User: The target is the putative DNA-binding transcriptional regulator AlpA from Hyphomicrobiales.

Target sequence: MNYHPELPASGFVTPQWVKRRYSISNSTMYSWLAQDYLPKTYRVGPRAVRFRVEDIREFEAKLLSAGKEG

Starting nanobody, numbered sequentially: QVQLQESGGGLVQAGDSLRLSCTTSGSTSSIFIMGWFRQAPGEEREFGASIKWDGSTYYADSVKGRFTISRDNAKNTVYLQMNSLKAEDTAVYYCAALRRPSGYGKFGPPYWGQGTQVTVSS

Backbone model:
């Protein structure tokens, strides 16, 4: 069972993808967005927002390397 | 709740290869990223390489092309293959693991191993 989806090579991912990838609640995800902890979303339709894959990749690359001091 | 044990360090000559291992135990299902850092005497701990649970990797420029990080999920083990070693690679090498957050927190600090000494003589 694949509860933690893989990052695609390019394109966009949904808010549901983000919540599943990091095992976070909806309220946590929006708290992270409000704090500028997650990358900004892009509107791709009237009720549809997405995250750019390249922005997610950069966020994840920094998680361990930027936190090297603790 | 997560324990890391490095192994495979030692004394080698410049130009040699060495493979480090990091075995994880405990509550390992939530591990998102594992990686290797190194620390030379009198210097700050420096990022080397990382591997995500989905297999994607990231390398510091100083080791790119010479070091390869890999993972064996069946053994809960991450490896660092170090080729073409130089005297400047001498350091204590630390394994790190970063878990997914629980509850409402951000990604927390990594779990660290105790380190393994790598010494490269010329």
């Amino acid at each position: 069972m694949n509860y933690h989806p893989e990052l695609p090579a390019s394109g966009f991912v949904t808010p549901q993808w983000v919540k599943r990838r990091y095992s976070i609640s909806n309220s946590t995800m929006y708290s992270w967005l409000a704090q500028d902890y997650l990358p900004k979303t892009y509107r791709v339709g009237p009720r549809a927002v997405r995250f750019r894959v390249e922005d997610i990749r950069e966020f994840e690359a920094k998680l361990l390397s930027a936190g090297k001091e603790g | 709740q997560v324990q890391l044990q490095e192994s495979g360090g030692g004394l080698v000559q410049a130009g040699d290869s060495l493979r480090l291992s990091c075995t994880t135990s405990g509550s390992t299902s939530s591990i998102f990223i594992m990686g290797w850092f190194r620390q030379a005497p009198g210097e700050e701990r420096e990022f080397g390489a990382s591997i995500k649970w989905d297999g994607s990797t990231y390398y510091a420029d100083s080791v790119k092309g010479r070091f390869t990080i890999s993972r064996d999920n069946a053994k809960n083990t991450v490896y660092l293959q170090m080729n073409s070693l130089k005297a400047e690679d001498t350091a204590v090498y630390y394994c790190a693991a970063l878990r997914r957050p629980s509850g409402y927190g951000k990604f927390g600090p990594p779990y660290w191993g105790q380190g393994t000494q790598v010494t490269v003589s010329s």

Expert: All structures and binding effects here are computed rather than measured.

User: How does the binder's F32L variant compare with the starting design in affinity?

Expert: It is predicted to fall far short. F32, in CDR1, rests against target R21, Y22, E60 and L63. With leucine the complex cannot be modelled reliably, suggesting that this design depends on the ring's broad surface.

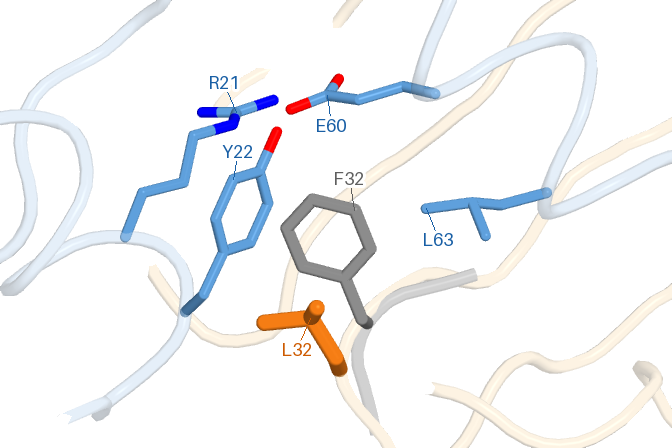
F32L near target R21, Y22, E60 and L63, with the old side chain gray, the new one orange and target residues blue. Dashes in these pictures mark polar contacts in a single prediction; the discussion ignores those that don't recur across predictions.

User: Does P101F hurt binding?

Expert: Yes, badly, in the prediction. P101 in CDR3 lies against target W32, and the variant has no dependable binding arrangement. Phenylalanine may crowd the site or loosen a loop that proline holds in shape.

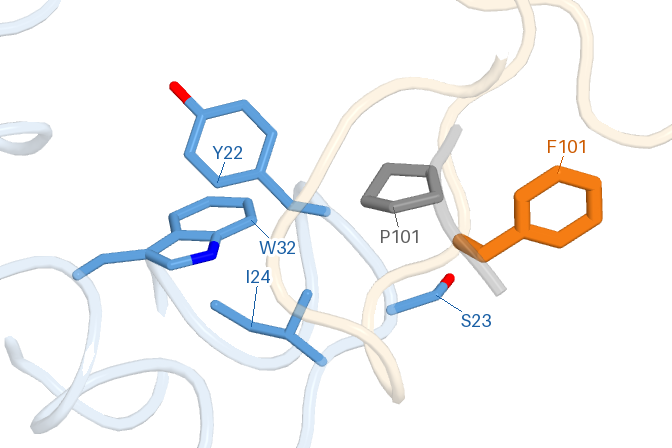
P101F overlaid on the earlier pose, near target Y22, S23, I24 and W32.

User: Would it bind better or worse after K106L?

Expert: Worse, the model suggests. K106 in CDR3 leans on target W32 and Y37 and hydrogen-bonds to Q35. Leucine cannot make that bond, which may matter here, though the variant's placement is uncertain.

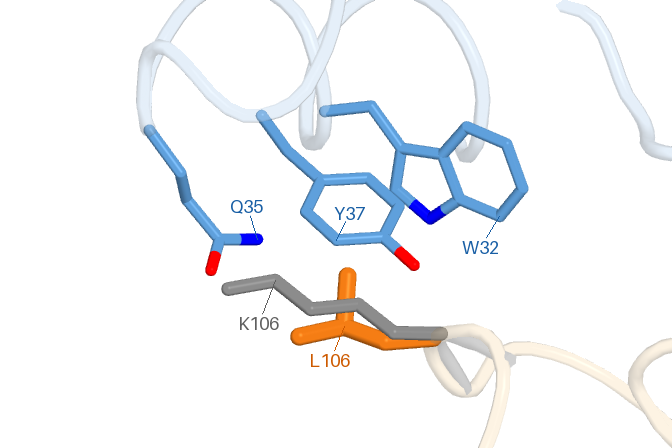
K106L beside target W32, Q35 and Y37.

User: Are G103D and F107Y together expected to enhance or reduce affinity?

Expert: They are expected to reduce it sharply. In CDR3, G103 only grazes target T28, while F107 nestles among target Y22, W32, F59 and L63. No clear pose emerges. Either a charge replacing flexible glycine or a hydroxyl entering that hydrophobic patch could be responsible.

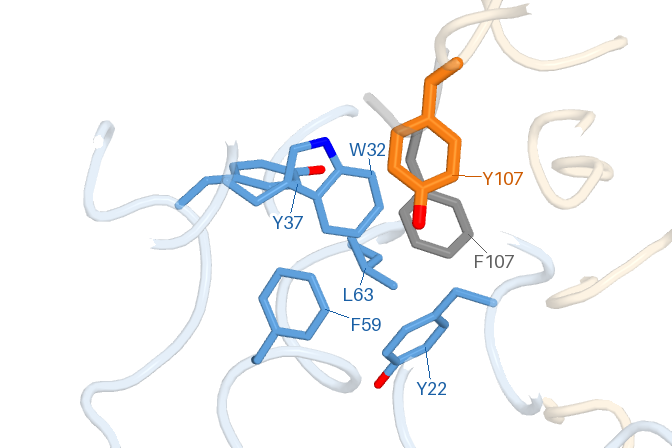
F107Y overlaid on the earlier pose, among target Y22, W32, Y37, F59 and L63.

User: Do S56D and L98V make it bind better?

Expert: Yes, predicted binding goes up, and this becomes the current lead. S56 in CDR2 has no stable partner, whereas aspartate forms a salt bridge with target R57. In CDR3, V98 extends leucine's contact with target L63 to L64 as well, although binder I33 loses L63. Either mutation could supply the gain.

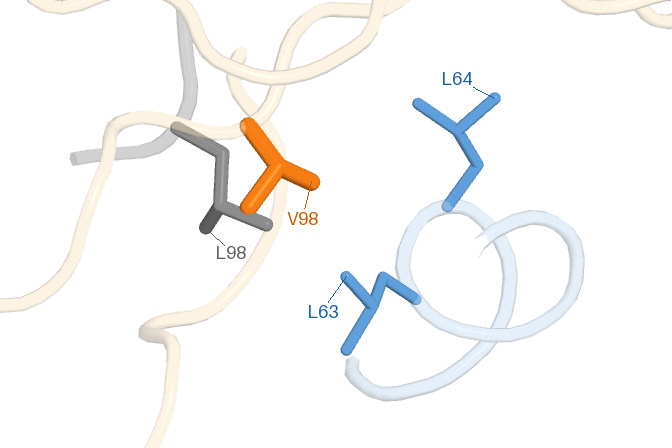
L98V beside target L63 and L64.

User: Would you expect G35D with S50Y to destabilise the complex?

Expert: Yes, it is likely to be severely destabilised. G35 in CDR1 and S50 in CDR2 both just brush target L64. The variant's geometry is unresolved, but there may be little room for larger side chains, or little tolerance for charge beside leucine.

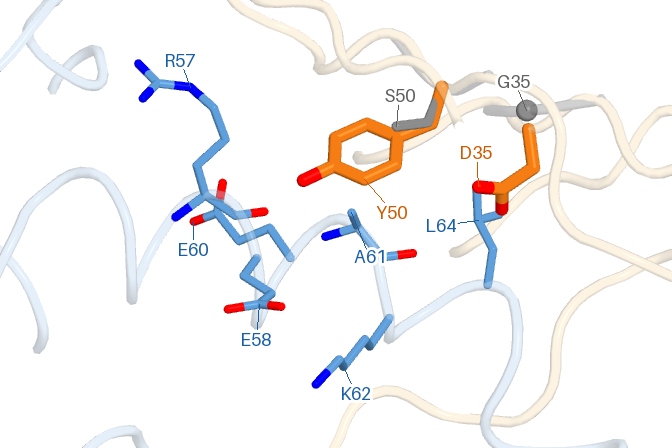
S50Y and G35D overlaid on the earlier pose, near target R57, E60, A61 and L64.

User: How does K52S with K106L compare with the current lead?

Expert: It is predicted to outperform the lead and takes its place. K52 in CDR2 forms a salt bridge with target E60 but sits near the positive R21. Serine hardly reaches either, giving up both attraction and repulsion. L106 keeps target W32 and Y37 and loses Q35, while binder I33 and F37 gain target E60 and S65, respectively. Since K106L alone fares worse in the starting design, relief of repulsion is a plausible explanation, but the background has changed too.

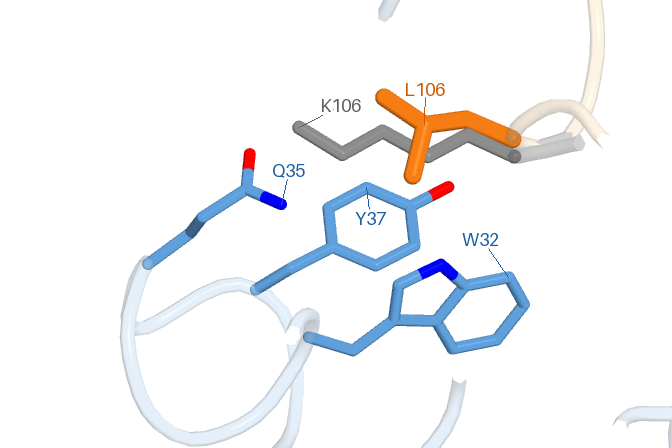
K106L with target W32, Q35 and Y37.

User: Do F32D and F107L hurt binding?

Expert: Yes, the predicted loss is large, with no convincing pose. Both rings normally touch target Y22 and L63. Aspartate would bring negative charge near target E60, and leucine might underfill the patch around target W32 and F59. Their effects cannot be separated.

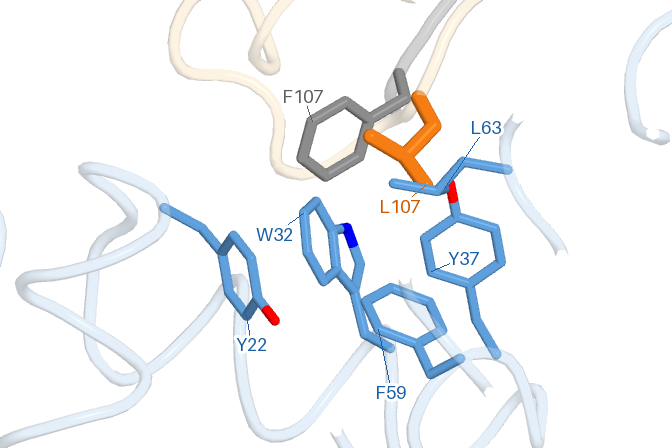
F107L overlaid on the earlier pose, among target Y22, W32, Y37, F59 and L63.

User: Better or worse after Y58L?

Expert: Worse, according to the model. Y58 in CDR2 spans target R57 and A61. Leucine keeps only R57, probably because it lacks the ring's reach.

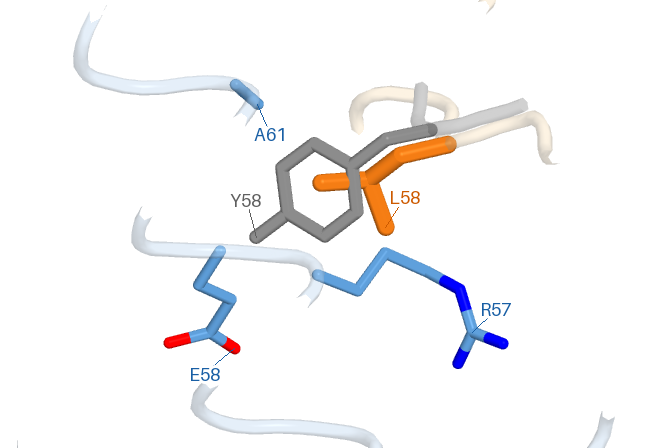
Y58L near target R57, E58 and A61.

User: Is D56N expected to enhance or reduce affinity?

Expert: It is expected to do neither, so the lead keeps D56. Asparagine trades the salt bridge to target R57 for a hydrogen bond and touches target L7. A neutral polar partner for that arginine appears sufficient.

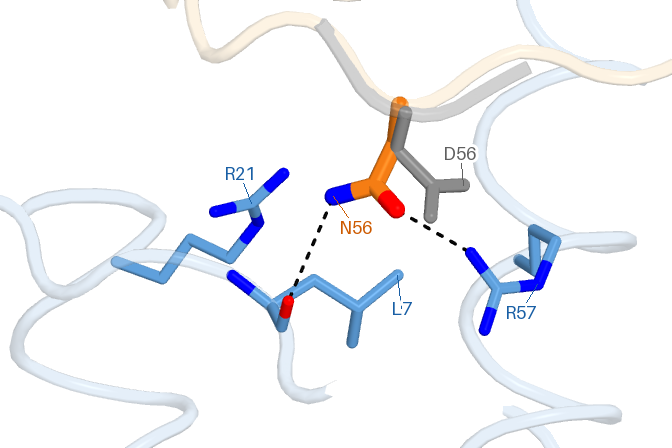
D56N near target L7, R21 and R57.

User: Do D54I and D56Y improve binding?

Expert: No, computed binding is far worse. D54 in CDR2 touches target E6, hydrogen-bonds to the L7 backbone and pairs with R21, while D56 pairs with target R57. The variant cannot be placed with confidence, plausibly because both salt bridges disappear at once.

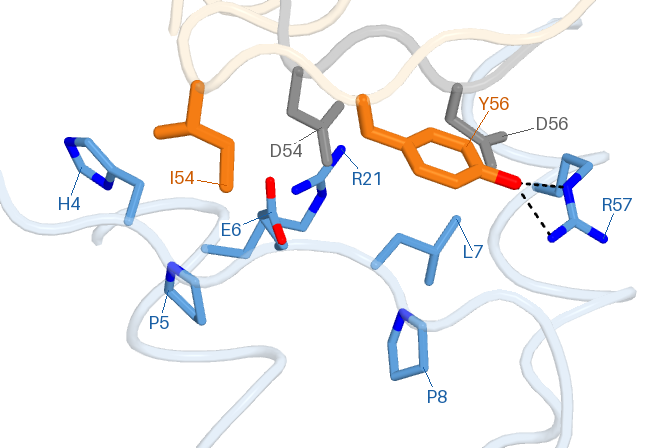
D54I and D56Y near target E6, L7, R21 and R57.

User: Would W53F destabilise the complex?

Expert: No, it is likely stabilised, and this is now the current lead. W53 in CDR2 touches only target H4, whereas phenylalanine also meets R21. The smaller ring may fit more comfortably between them.

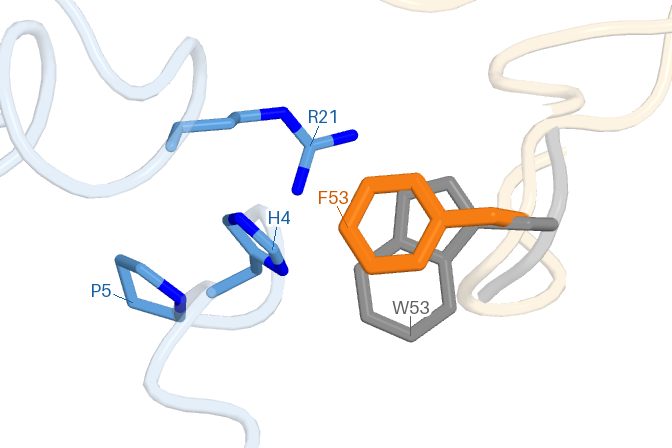
W53F near target H4, P5 and R21.

User: How does F32L compare on this background?

Expert: It is predicted to beat the current lead and is carried forward. Leucine retains target Y22 and E60 and gives up R21 and L63, while binder R100 gains contact with Y22. These contacts do not fully explain the reversal from the starting design. The intervening mutations, perhaps those at 52 and 53, seem to change what fits here.

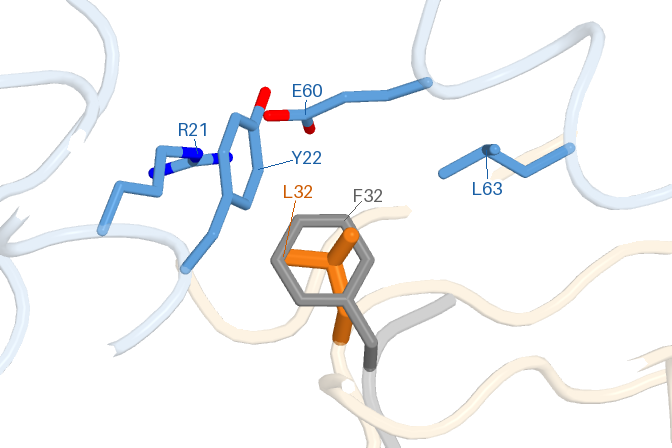
F32L among target R21, Y22, E60 and L63.

User: Does Y58F hurt binding?

Expert: No, predicted binding is essentially unchanged, and Y58 stays. Phenylalanine still covers target R57 and A61, so the hydroxyl seems dispensable.

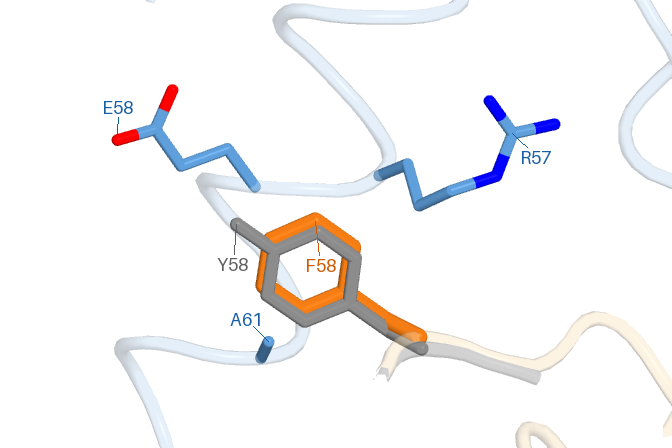
Y58F near target R57, E58 and A61.

User: Better or worse after D56M with P110A?

Expert: Worse, by prediction. Methionine keeps target L7 but loses R57 and the salt bridge. In CDR3, alanine scarcely reaches target L64, on which proline rests. Either loss could matter.

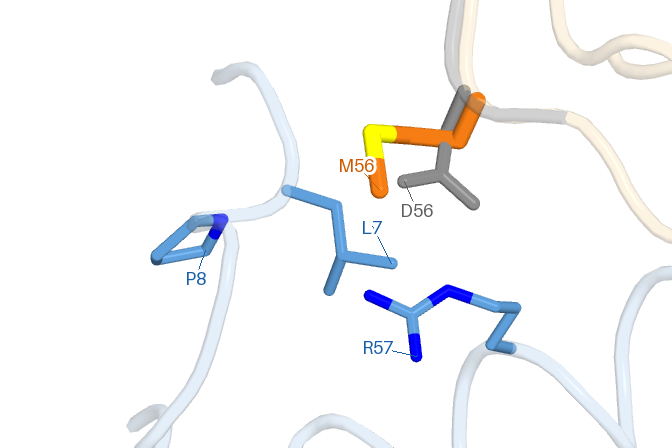
D56M near target L7, P8 and R57.

User: Should D54Y with F107Y enhance or reduce affinity?

Expert: A large reduction is expected. Y54 lies against target P5, E6 and R21 without aspartate's salt bridge or backbone hydrogen bond. Y107 retains a backbone hydrogen bond to target Y37 but loses packing against Y37 and F59. Binder L32 and F53 also shed contacts, and new ones from binder R45 and D56 apparently fail to compensate. Neither mutation can be blamed alone.

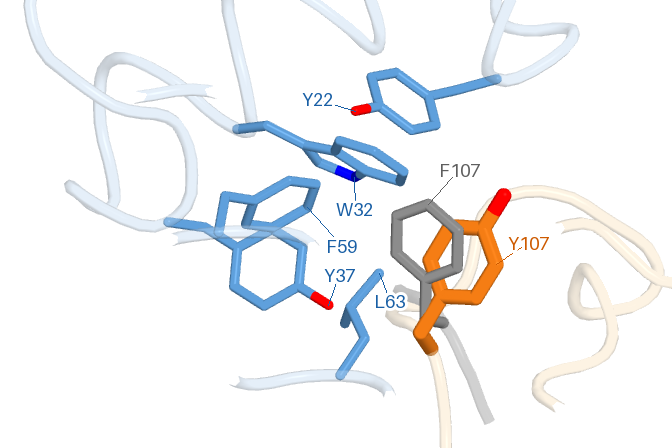
F107Y among target Y22, W32, Y37, F59 and L63.

User: Do L32F and D54E make it bind better?

Expert: No, it is predicted to bind much worse. F32 regains target R21 and L63. The longer E54 keeps the salt bridge to target R21 but loses the L7 backbone bond. Binder F53 loses target H4 and R21, and binder D56 pairs with R21 while approaching the like-charged E60. Leucine is already favored at 32 here, so glutamate's share is unclear.

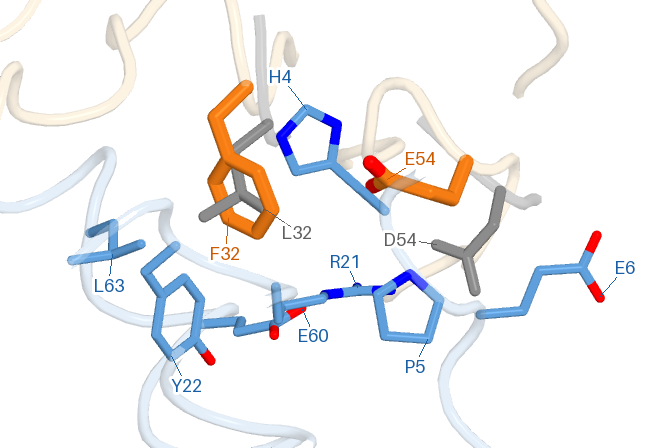
L32F and D54E near target H4, E6, R21, Y22, E60 and L63.

User: Would Y58S destabilise the complex?

Expert: Yes, that is the prediction. Serine loses target A61 and only skims R57. Together with the leucine and phenylalanine variants, this suggests that the aromatic ring is what counts.

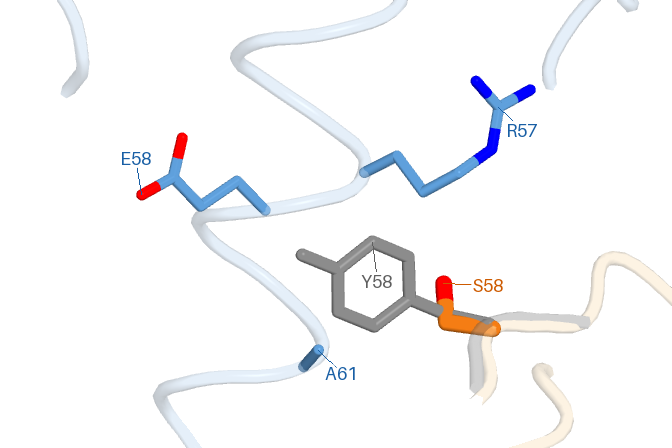
Y58S near target R57, E58 and A61.

User: Which design is best overall, and what does this target want?

Expert: The best carries F32L, K52S, W53F, S56D, L98V and K106L. It has a confidently modelled interface and is predicted to bind far better than the start.

Final sequence: QVQLQESGGGLVQAGDSLRLSCTTSGSTSSILIMGWFRQAPGEEREFGASISFDGDTYYADSVKGRFTISRDNAKNTVYLQMNSLKAEDTAVYYCAAVRRPSGYGLFGPPYWGQGTQVTVSS

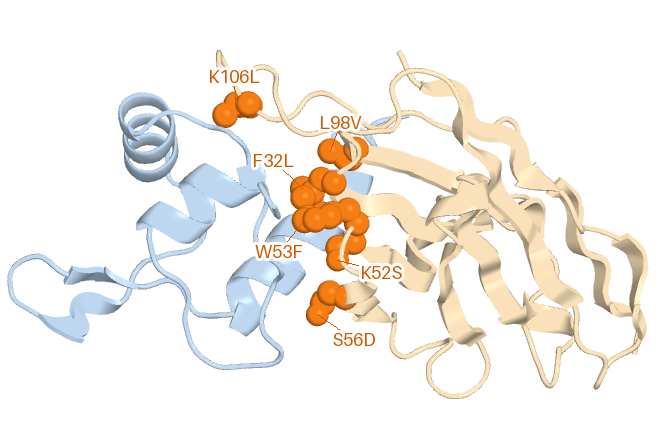
The final complex, with the target pale blue, the binder pale orange and side chains differing from the start as orange spheres.

The predictions favor hydrophobic coverage of the target's helical surface. Binder F107 sits among target Y22, W32, Y37, F59 and L63, flanked by P101 and L106 on W32, while binder I33, F37, V98 and P110 gather around target L64. Binder R100 grips target H4, Y22 and the R21 backbone.

The target's arginines appear to want short polar partners with rings nearby. For R21, that means aspartate at binder 54 and phenylalanine at 53. For R57, it means aspartate or asparagine at 56 and tyrosine or phenylalanine at 58. Leucine at 32 and 106 is favored only in the later designs, which also carry serine at 52.

The predictions discourage replacing P101 with phenylalanine or removing the ring at 58. They also disfavor enlarging 35 and 50, altering D54 or F107, and making 56 hydrophobic, although that evidence comes only from paired mutations.